Q: An arginine juts from a strand of FlhE, a flagellar protein of Enterobacterales, toward a 73-residue helical minibinder.

The target sequence: MRRAALLILLCAAHVQAADMSWSDSSIGPGLANRGVAASSRALQGDSTAQGRVTLVHWNYRLNGPMPAGLQVRLCTDTRCVALEGASGATRGLSNVSANAPLRFIYQIDGKGQVFPITRVTSNQVTVNYTQ

The starting binder: HNQQEEEEEFERQLQQFARQMNQQYQQMQAQRAQQPRSPEQEYRDNQEIRRQFDRQLLQFLRQARQQRQQRAQ

Predicted structure:
Amino acid sequence: MRRAALLILLCAAHVQAADMSWSDSSIGPGLANRGVAASSRALQGDSTAQGRVTLVHWNYRLNGPMPAGLQVRLCTDTRCVALEGASGATRGLSNVSANAPLRFIYQIDGKGQVFPITRVTSNQVTVNYTQ
Amino acid sequence: HNQQEEEEEFERQLQQFARQMNQQYQQMQAQRAQQPRSPEQEYRDNQEIRRQFDRQLLQFLRQARQQRQQRAQ
């Protein structure tokens, strides 16, 4: 009759596989000119992170409405993924090193100055990884 | 190495990269302006410019990381 209690313990042990994560955020760049790329700083977690990325949550905010033609990429030095919208999650960086720094790269299509300047008031990542 | 100094160097390099890419972009757009193009041709040309930018951006990022690693040794 007490064999069910032992099975419940075994099921609980199987559910406790832990994902690891790190987060980082910063103020982003100003976008004063169409056709010119601008970058966030390197976003990086603890230097002791080891393993491979499984999922990246990302978010950025602007000082006003999203300009038409805004292109945003999230990059390591080996891969970039295009981002749609101002927030979301991507598996496009799966299997990159968990300690790889990430950068947002911003560009507004076209020519000429942007007035008033579009500013990225914050950009943030949360990186899930496994060892 | 000083992390602030490395970020300042990266920003200088990115500014140089962005100026070179902007000059390339302006030259291509001046050539495209000499020929009227359909919306389909405009879409294809824009996609090719984005692919070229992405290839050069990745090469820039790799080179910047390699230079940073060499300075750390």

How should I read the comparisons?

A: All structures and binding effects here are computed estimates awaiting experimental confirmation. Each candidate mutates the best binder so far, the reference, and is compared with it.

Q: Binder Asn22 touches target Val36, and binder Asp54 forms a salt bridge with target Arg73. With Asn22→Ala and Asp54→Glu, is binding tightened or loosened?

A: Loosened, in the prediction. No reliable pose emerges, but the longer glutamate may fit the bridge less well.

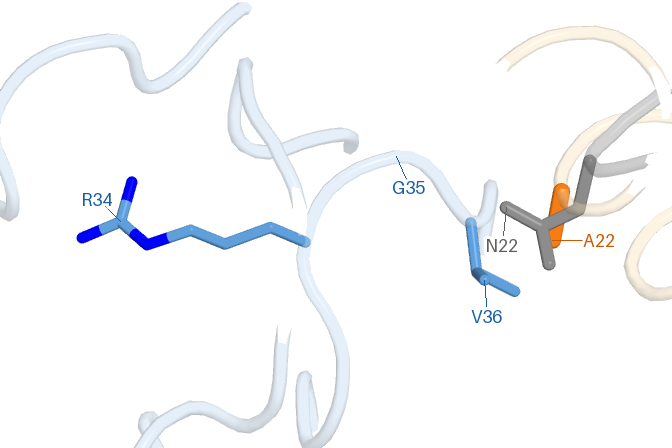
Asn22→Ala overlaid on the reference pose near target Gly35 and Val36, with the old side chain gray, the new orange and target residues blue. Dashes in these pictures mark polar contacts in a single prediction; the text goes by what most predictions agree on, which may be fewer bonds.

Q: Binder Glu7 pairs with target Arg103, which binder Phe10 also leans against. Do Glu7→Gly and Phe10→Met impair binding?

A: Yes, predicted binding is severely impaired. The pose is uncertain; plausibly, that arginine loses both its countercharge and its aromatic neighbour.

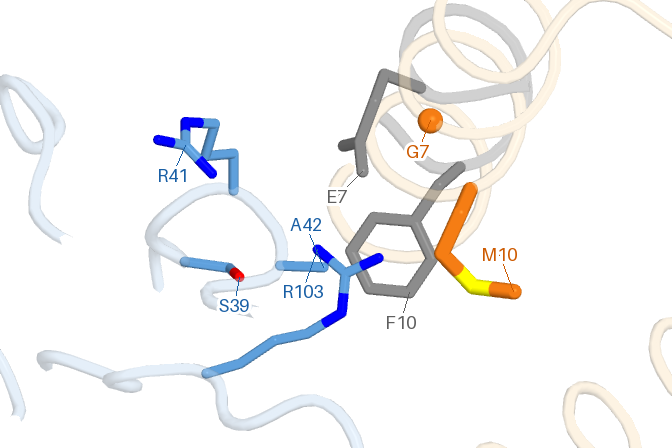
Glu7→Gly and Phe10→Met near target Arg41 and Arg103.

Q: Binder Leu61 rests on target Cys75 and Asp77. How does Leu61→Met rank, combined with Glu7→Arg at that same salt bridge?

A: Far below the reference, as modelled. Contacts are unresolved, though an arginine facing target Arg103 would probably be repelled.

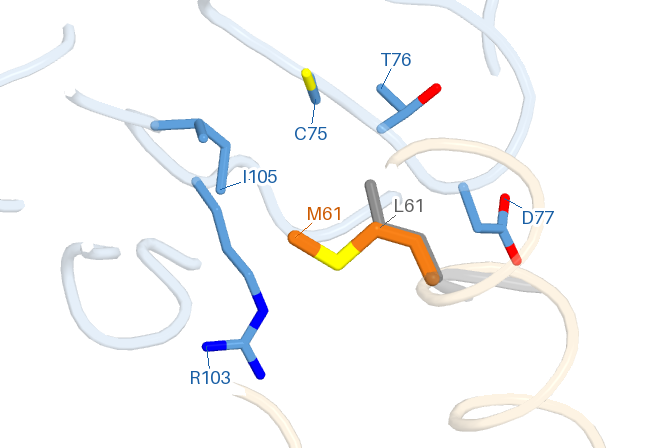
Leu61→Met overlaid on the reference pose near target Cys75 and Asp77.

Q: Binder Leu14 touches target Ser39. Evaluate Leu14→Asp with Glu7→Met, again replacing target Arg103's partner: better, worse or equivalent?

A: A much worse predicted binder, with no dependable pose. Removing the bridge and putting charge where leucine packed could both hurt.

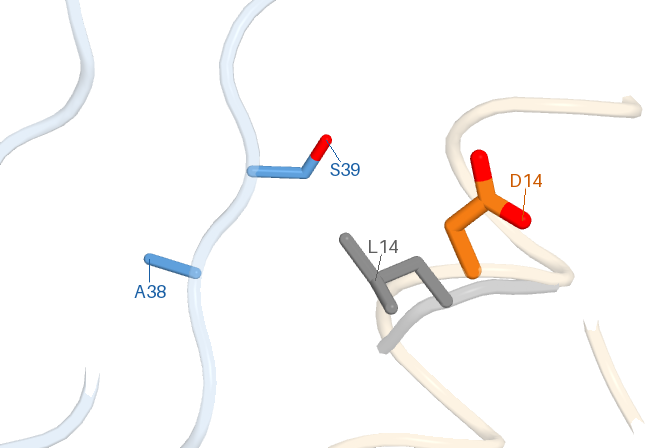
Leu14→Asp overlaid on the reference pose near target Ala38 and Ser39.

Q: Binder Asp54 pairs with target Arg73, while binder Arg68 has no steady partner. Are Asp54→Tyr and Arg68→Tyr expected to enhance or reduce affinity?

A: Expected to reduce it sharply. The candidate cannot be placed confidently; the missing acid is one possible cause.

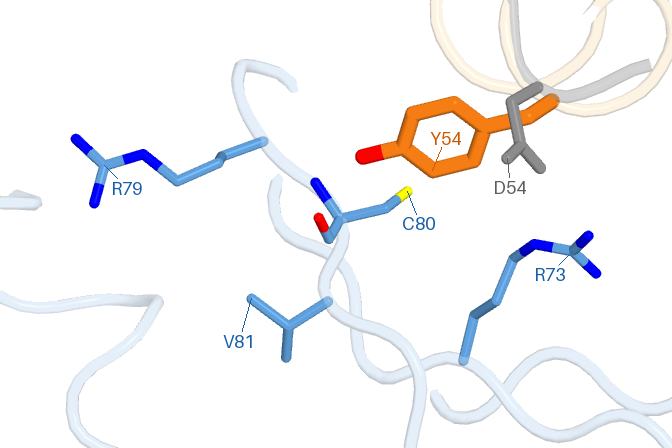
Asp54→Tyr overlaid on the reference pose near target Arg73 and Arg79.

Q: Binder Asn2, in a loop, and Glu11, in the first helix, make no lasting target contact. Do Asn2→Thr and Glu11→Asp tighten or loosen binding?

A: They tighten it, by the look of the model, and both carry forward. Asp11 only grazes target Ser39, and Thr2 stays free. Binder Glu7 gains a hydrogen bond to target Ala42's backbone, and binder Leu14 reaches target Ala37 and Ala38, while some packing elsewhere disappears. The helix may settle differently, but neither mutation's own contacts explain the gain.

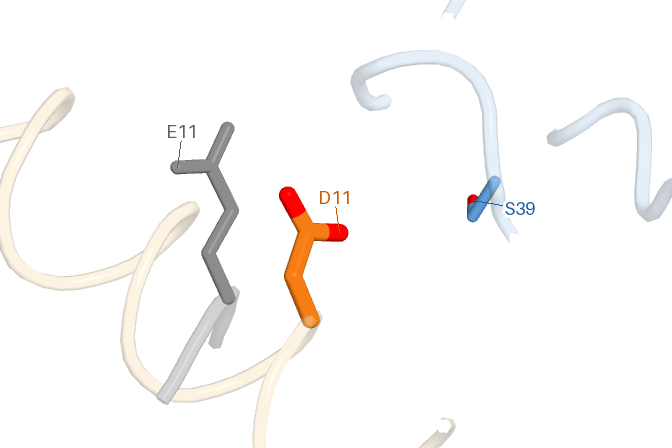
Glu11→Asp near target Ser39.

Q: Binder Phe10 lies against target Ser39 and Arg103, and binder Arg65 pairs with target Asp77. Do Phe10→Asp and Arg65→His impair binding?

A: Yes, heavily, the prediction says. The geometry is unclear, but aromatic packing and a salt bridge are probably lost together.

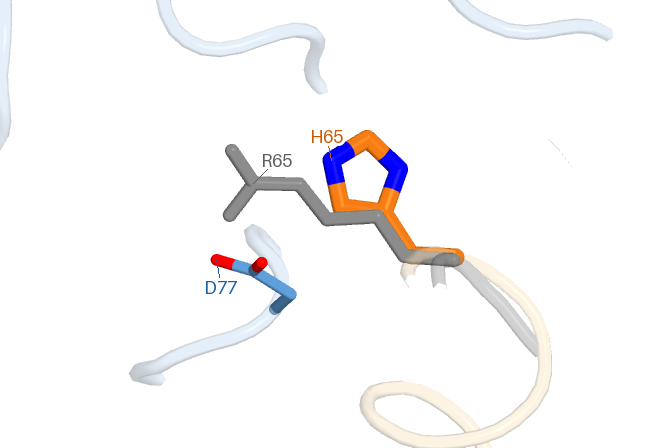
Arg65→His overlaid on the reference pose near target Asp77.

Q: Binder Leu14 covers target Ala37, Ala38 and Ser39; binder Gln26 brushes target Lys111. Where do Leu14→Tyr and Gln26→Asp rank?

A: Far below the reference in predicted binding, without a trustworthy pose. Tyrosine's hydroxyl may suit the alanine patch poorly, though Asp26 could be responsible.

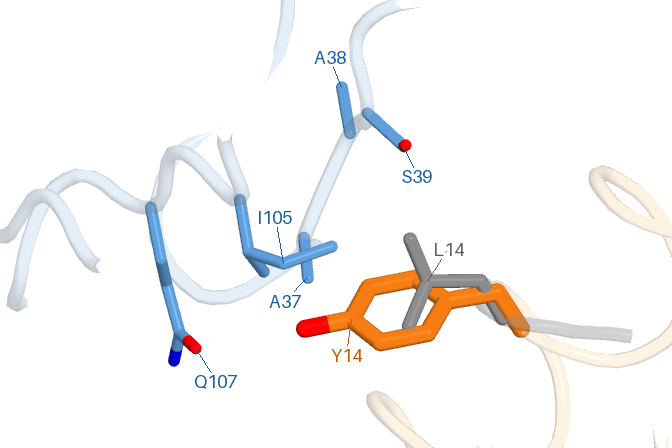
Leu14→Tyr overlaid on the reference pose near target Ala37 and Ile105.

Q: Binder Asn22 now touches target Gly35, and binder Asp54 still bridges to target Arg73. Do Asn22→His and Asp54→Glu make a better, worse or equivalent binder?

A: A far worse one, as computed, with unresolved contacts. Both Glu54 candidates lose, hinting that acid length matters, but both also alter position 22.

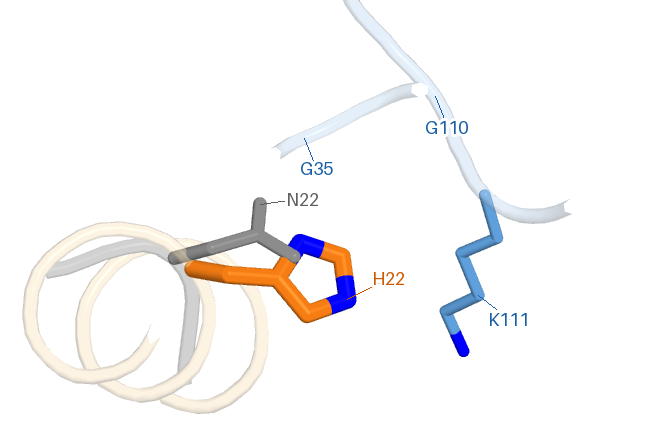
Asn22→His overlaid on the reference pose near target Gly35 and Gly110.

Q: Binder Phe53 meets target Arg73, and binder Leu58 meets target Thr78, Arg79 and Cys80. Should Phe53→Tyr and Leu58→Lys enhance or reduce affinity?

A: A large reduction is expected. No pose is convincing, but lysine near target Arg79 could trade nonpolar packing for repulsion.

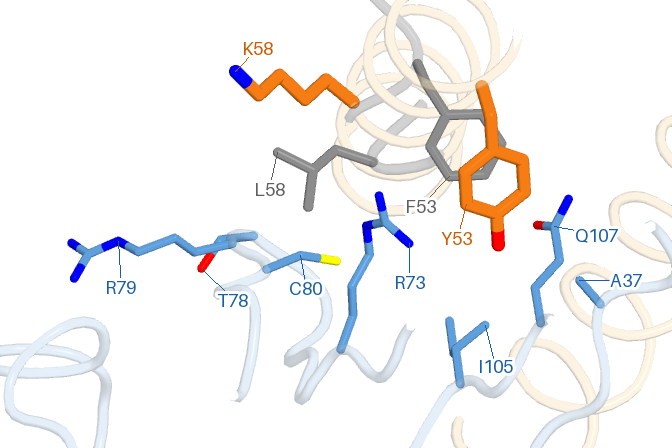
Phe53→Tyr and Leu58→Lys near target Arg73, Arg79 and Cys80.

Q: With Leu14→Phe alone, over target Ala37, Ala38 and Ser39, is binding tightened or loosened?

A: Greatly tightened in the model, making this the reference. Phe14 keeps those contacts and reaches target Ile105, as binder Leu57 now does too. The larger nonpolar ring seems to fill space between loop and strand.

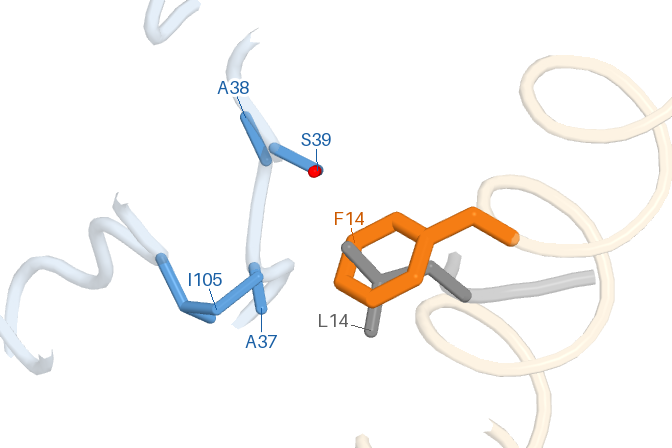
Leu14→Phe near target Ala37, Ala38, Ser39 and Ile105.

Q: In the second helix, Ile49 has no steady partner and Arg50 touches target Gln71. Do Ile49→Glu and Arg50→Phe impair binding?

A: No, predicted binding is left intact, and the reference stays. Glu49 remains free, while Phe50 meets target Gln71 and Arg73 without evident net benefit.

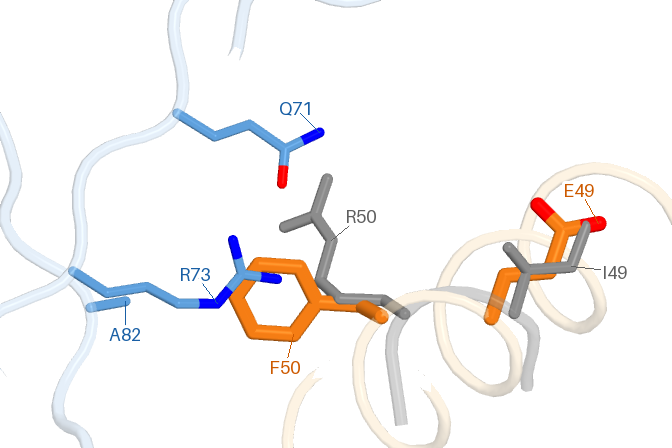
Arg50→Phe and Ile49→Glu with target Gln71 and Arg73.

Q: Binder Arg19 skims target Val36, and binder Asn22 contacts target Gly35 and Val36. How do Arg19→Gln and Asn22→Ala rank?

A: Level with the reference, as modelled, so neither is kept. Gln19 still skims that valine and Ala22 rests against it. Alanine seems sufficient, casting more suspicion on the earlier Glu54.

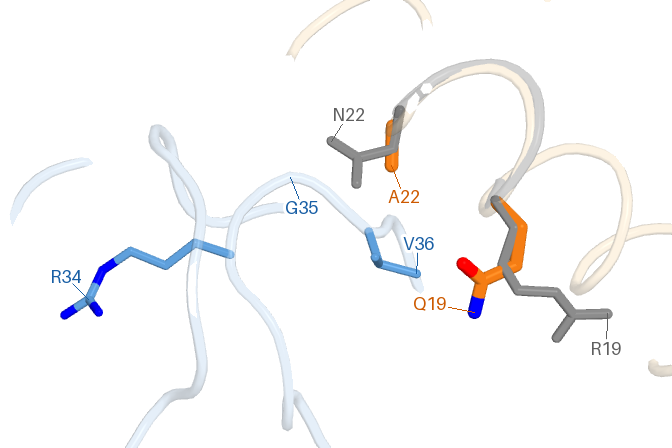
Asn22→Ala and Arg19→Gln near target Gly35 and Val36.

Q: Binder Gln29, in the first helix, and Pro36, in the connecting loop, lack stable target contacts. Evaluate Gln29→Arg with Pro36→Gly.

A: A better predicted binder, and the new reference. Arg29 reaches target Gly110. Binder Asn46 and Phe53 gain packing against target Asp109 and Ile105 respectively, and binder Arg68 bridges to target Asp77. Arginine's reach or a more flexible loop could be responsible.

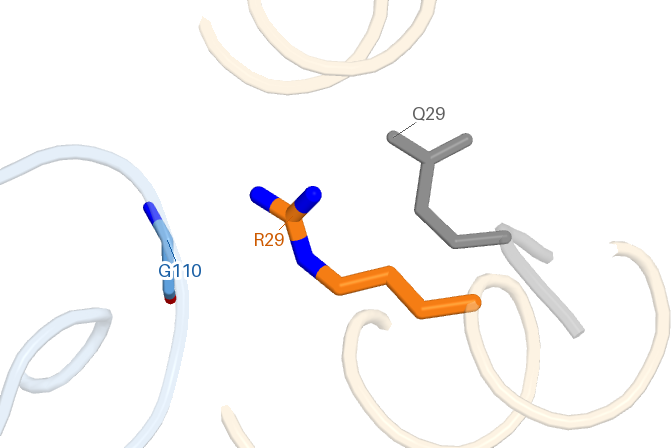
Gln29→Arg near target Gly110.

Q: Binder Ala18 sits against target Ala37, and binder Leu61 against target Cys75 and Asp77. Are Ala18→Leu and Leu61→Lys affinity-enhancing or affinity-reducing?

A: Expected to be strongly reducing. With the placement uncertain, crowding at 18 and a buried charge at 61 are only guesses.

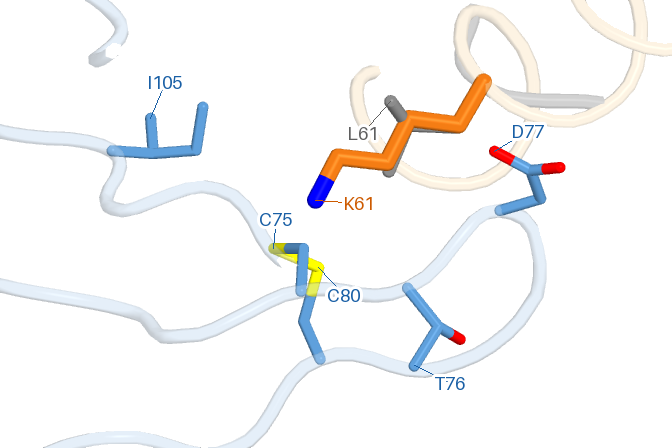
Leu61→Lys overlaid on the reference pose near target Cys75 and Asp77.

Q: Binder Arg29 touches target Gly110, and binder Arg65 touches target Asp77. Do Arg29→Ile and Arg65→Ser tighten or loosen binding?

A: Seemingly neither, in the prediction, so the reference stands. Ile29 hardly reaches the glycine, but Ser65 hydrogen-bonds to the aspartate, and binder Tyr25 to the glycine's backbone. These gains may offset lost packing.

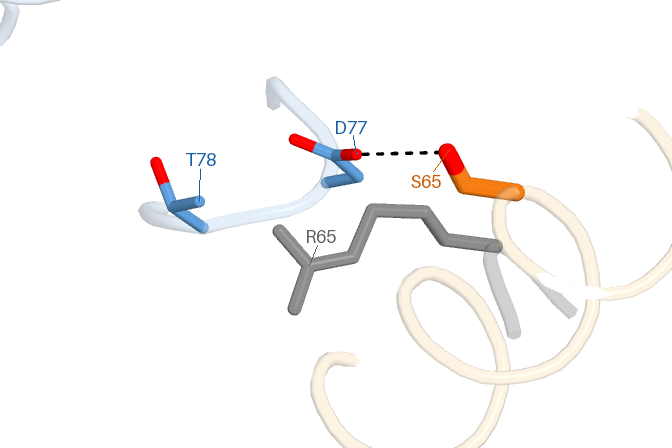
Arg65→Ser near target Asp77 and Thr78.

Q: Binder Phe14 spans the target's alanine patch and Ile105, while binder Asp54 pairs with target Arg73. Do Phe14→His and Asp54→Arg impair binding?

A: Yes, computed binding falls steeply, leaving no reliable pose. Histidine may be too polar, and Arg54 would face a like charge.

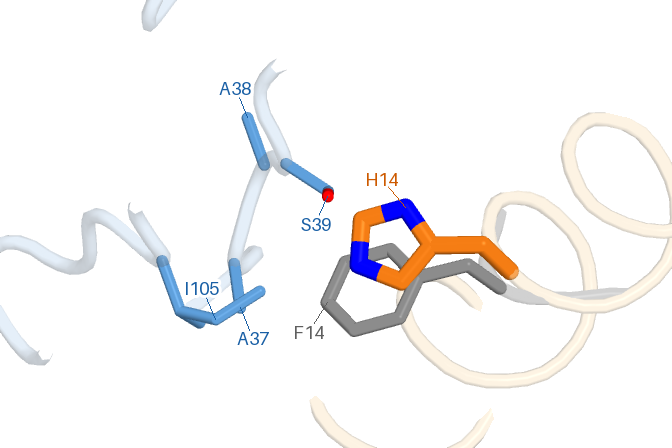
Phe14→His overlaid on the reference pose near target Ala37 and Ile105.

Q: How does Arg29→Gln alone rank, reverting the residue that touches target Gly110?

A: Below the reference, by prediction. Gln29 loses steady contact, binder Gln26 loses its hydrogen bond to that glycine's backbone, and binder Asn46 and Phe53 lose some packing. With binder Gly36 unchanged, the arginine itself appears to help.

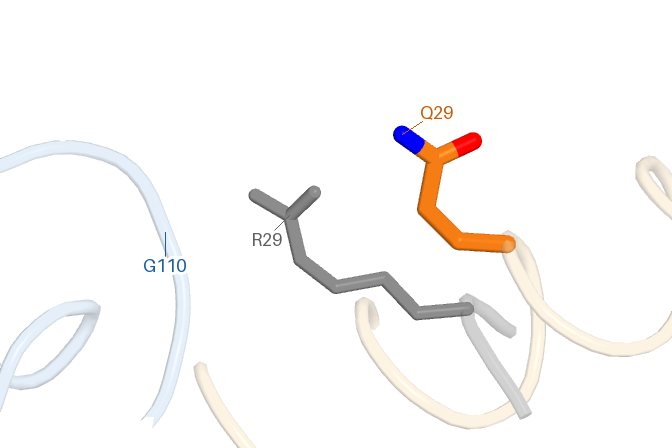
Arg29→Gln near target Gly110.

Q: Which design is best overall?

A: The one carrying Asn2→Thr, Glu11→Asp, Leu14→Phe, Gln29→Arg and Pro36→Gly. It is predicted to bind far better than the start, with a confidently modelled interface.

Its sequence: HTQQEEEEEFDRQFQQFARQMNQQYQQMRAQRAQQGRSPEQEYRDNQEIRRQFDRQLLQFLRQARQQRQQRAQ

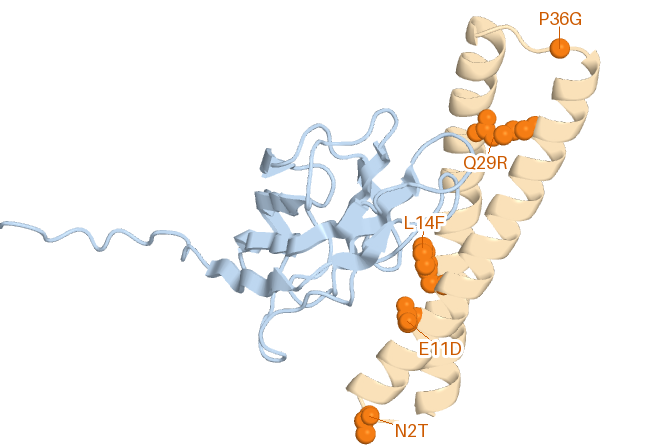
The final complex, with the target pale blue, the binder pale orange and side chains differing from the start as orange spheres.

Q: What does this target want from a binder?

A: The predictions favor a nonpolar centre, most clearly phenylalanine at binder position 14, spanning target Ala37 to Ser39 and Ile105. Around it sit the binder's Phe10, small Ala18, Phe53, Leu57, Leu58 and Leu61. They also favor binder Glu7 and Asp54 opposite target Arg103 and Arg73 respectively, and arginine over glutamine at 29, beside target Gly110. Binder positions 19, 22, 49, 50 and 65 tolerate some changes.

They disfavor polar or charged groups in the centre, and removing or reversing either acid or lengthening Asp54. Those warnings come from paired mutations, so individual blame remains an inference.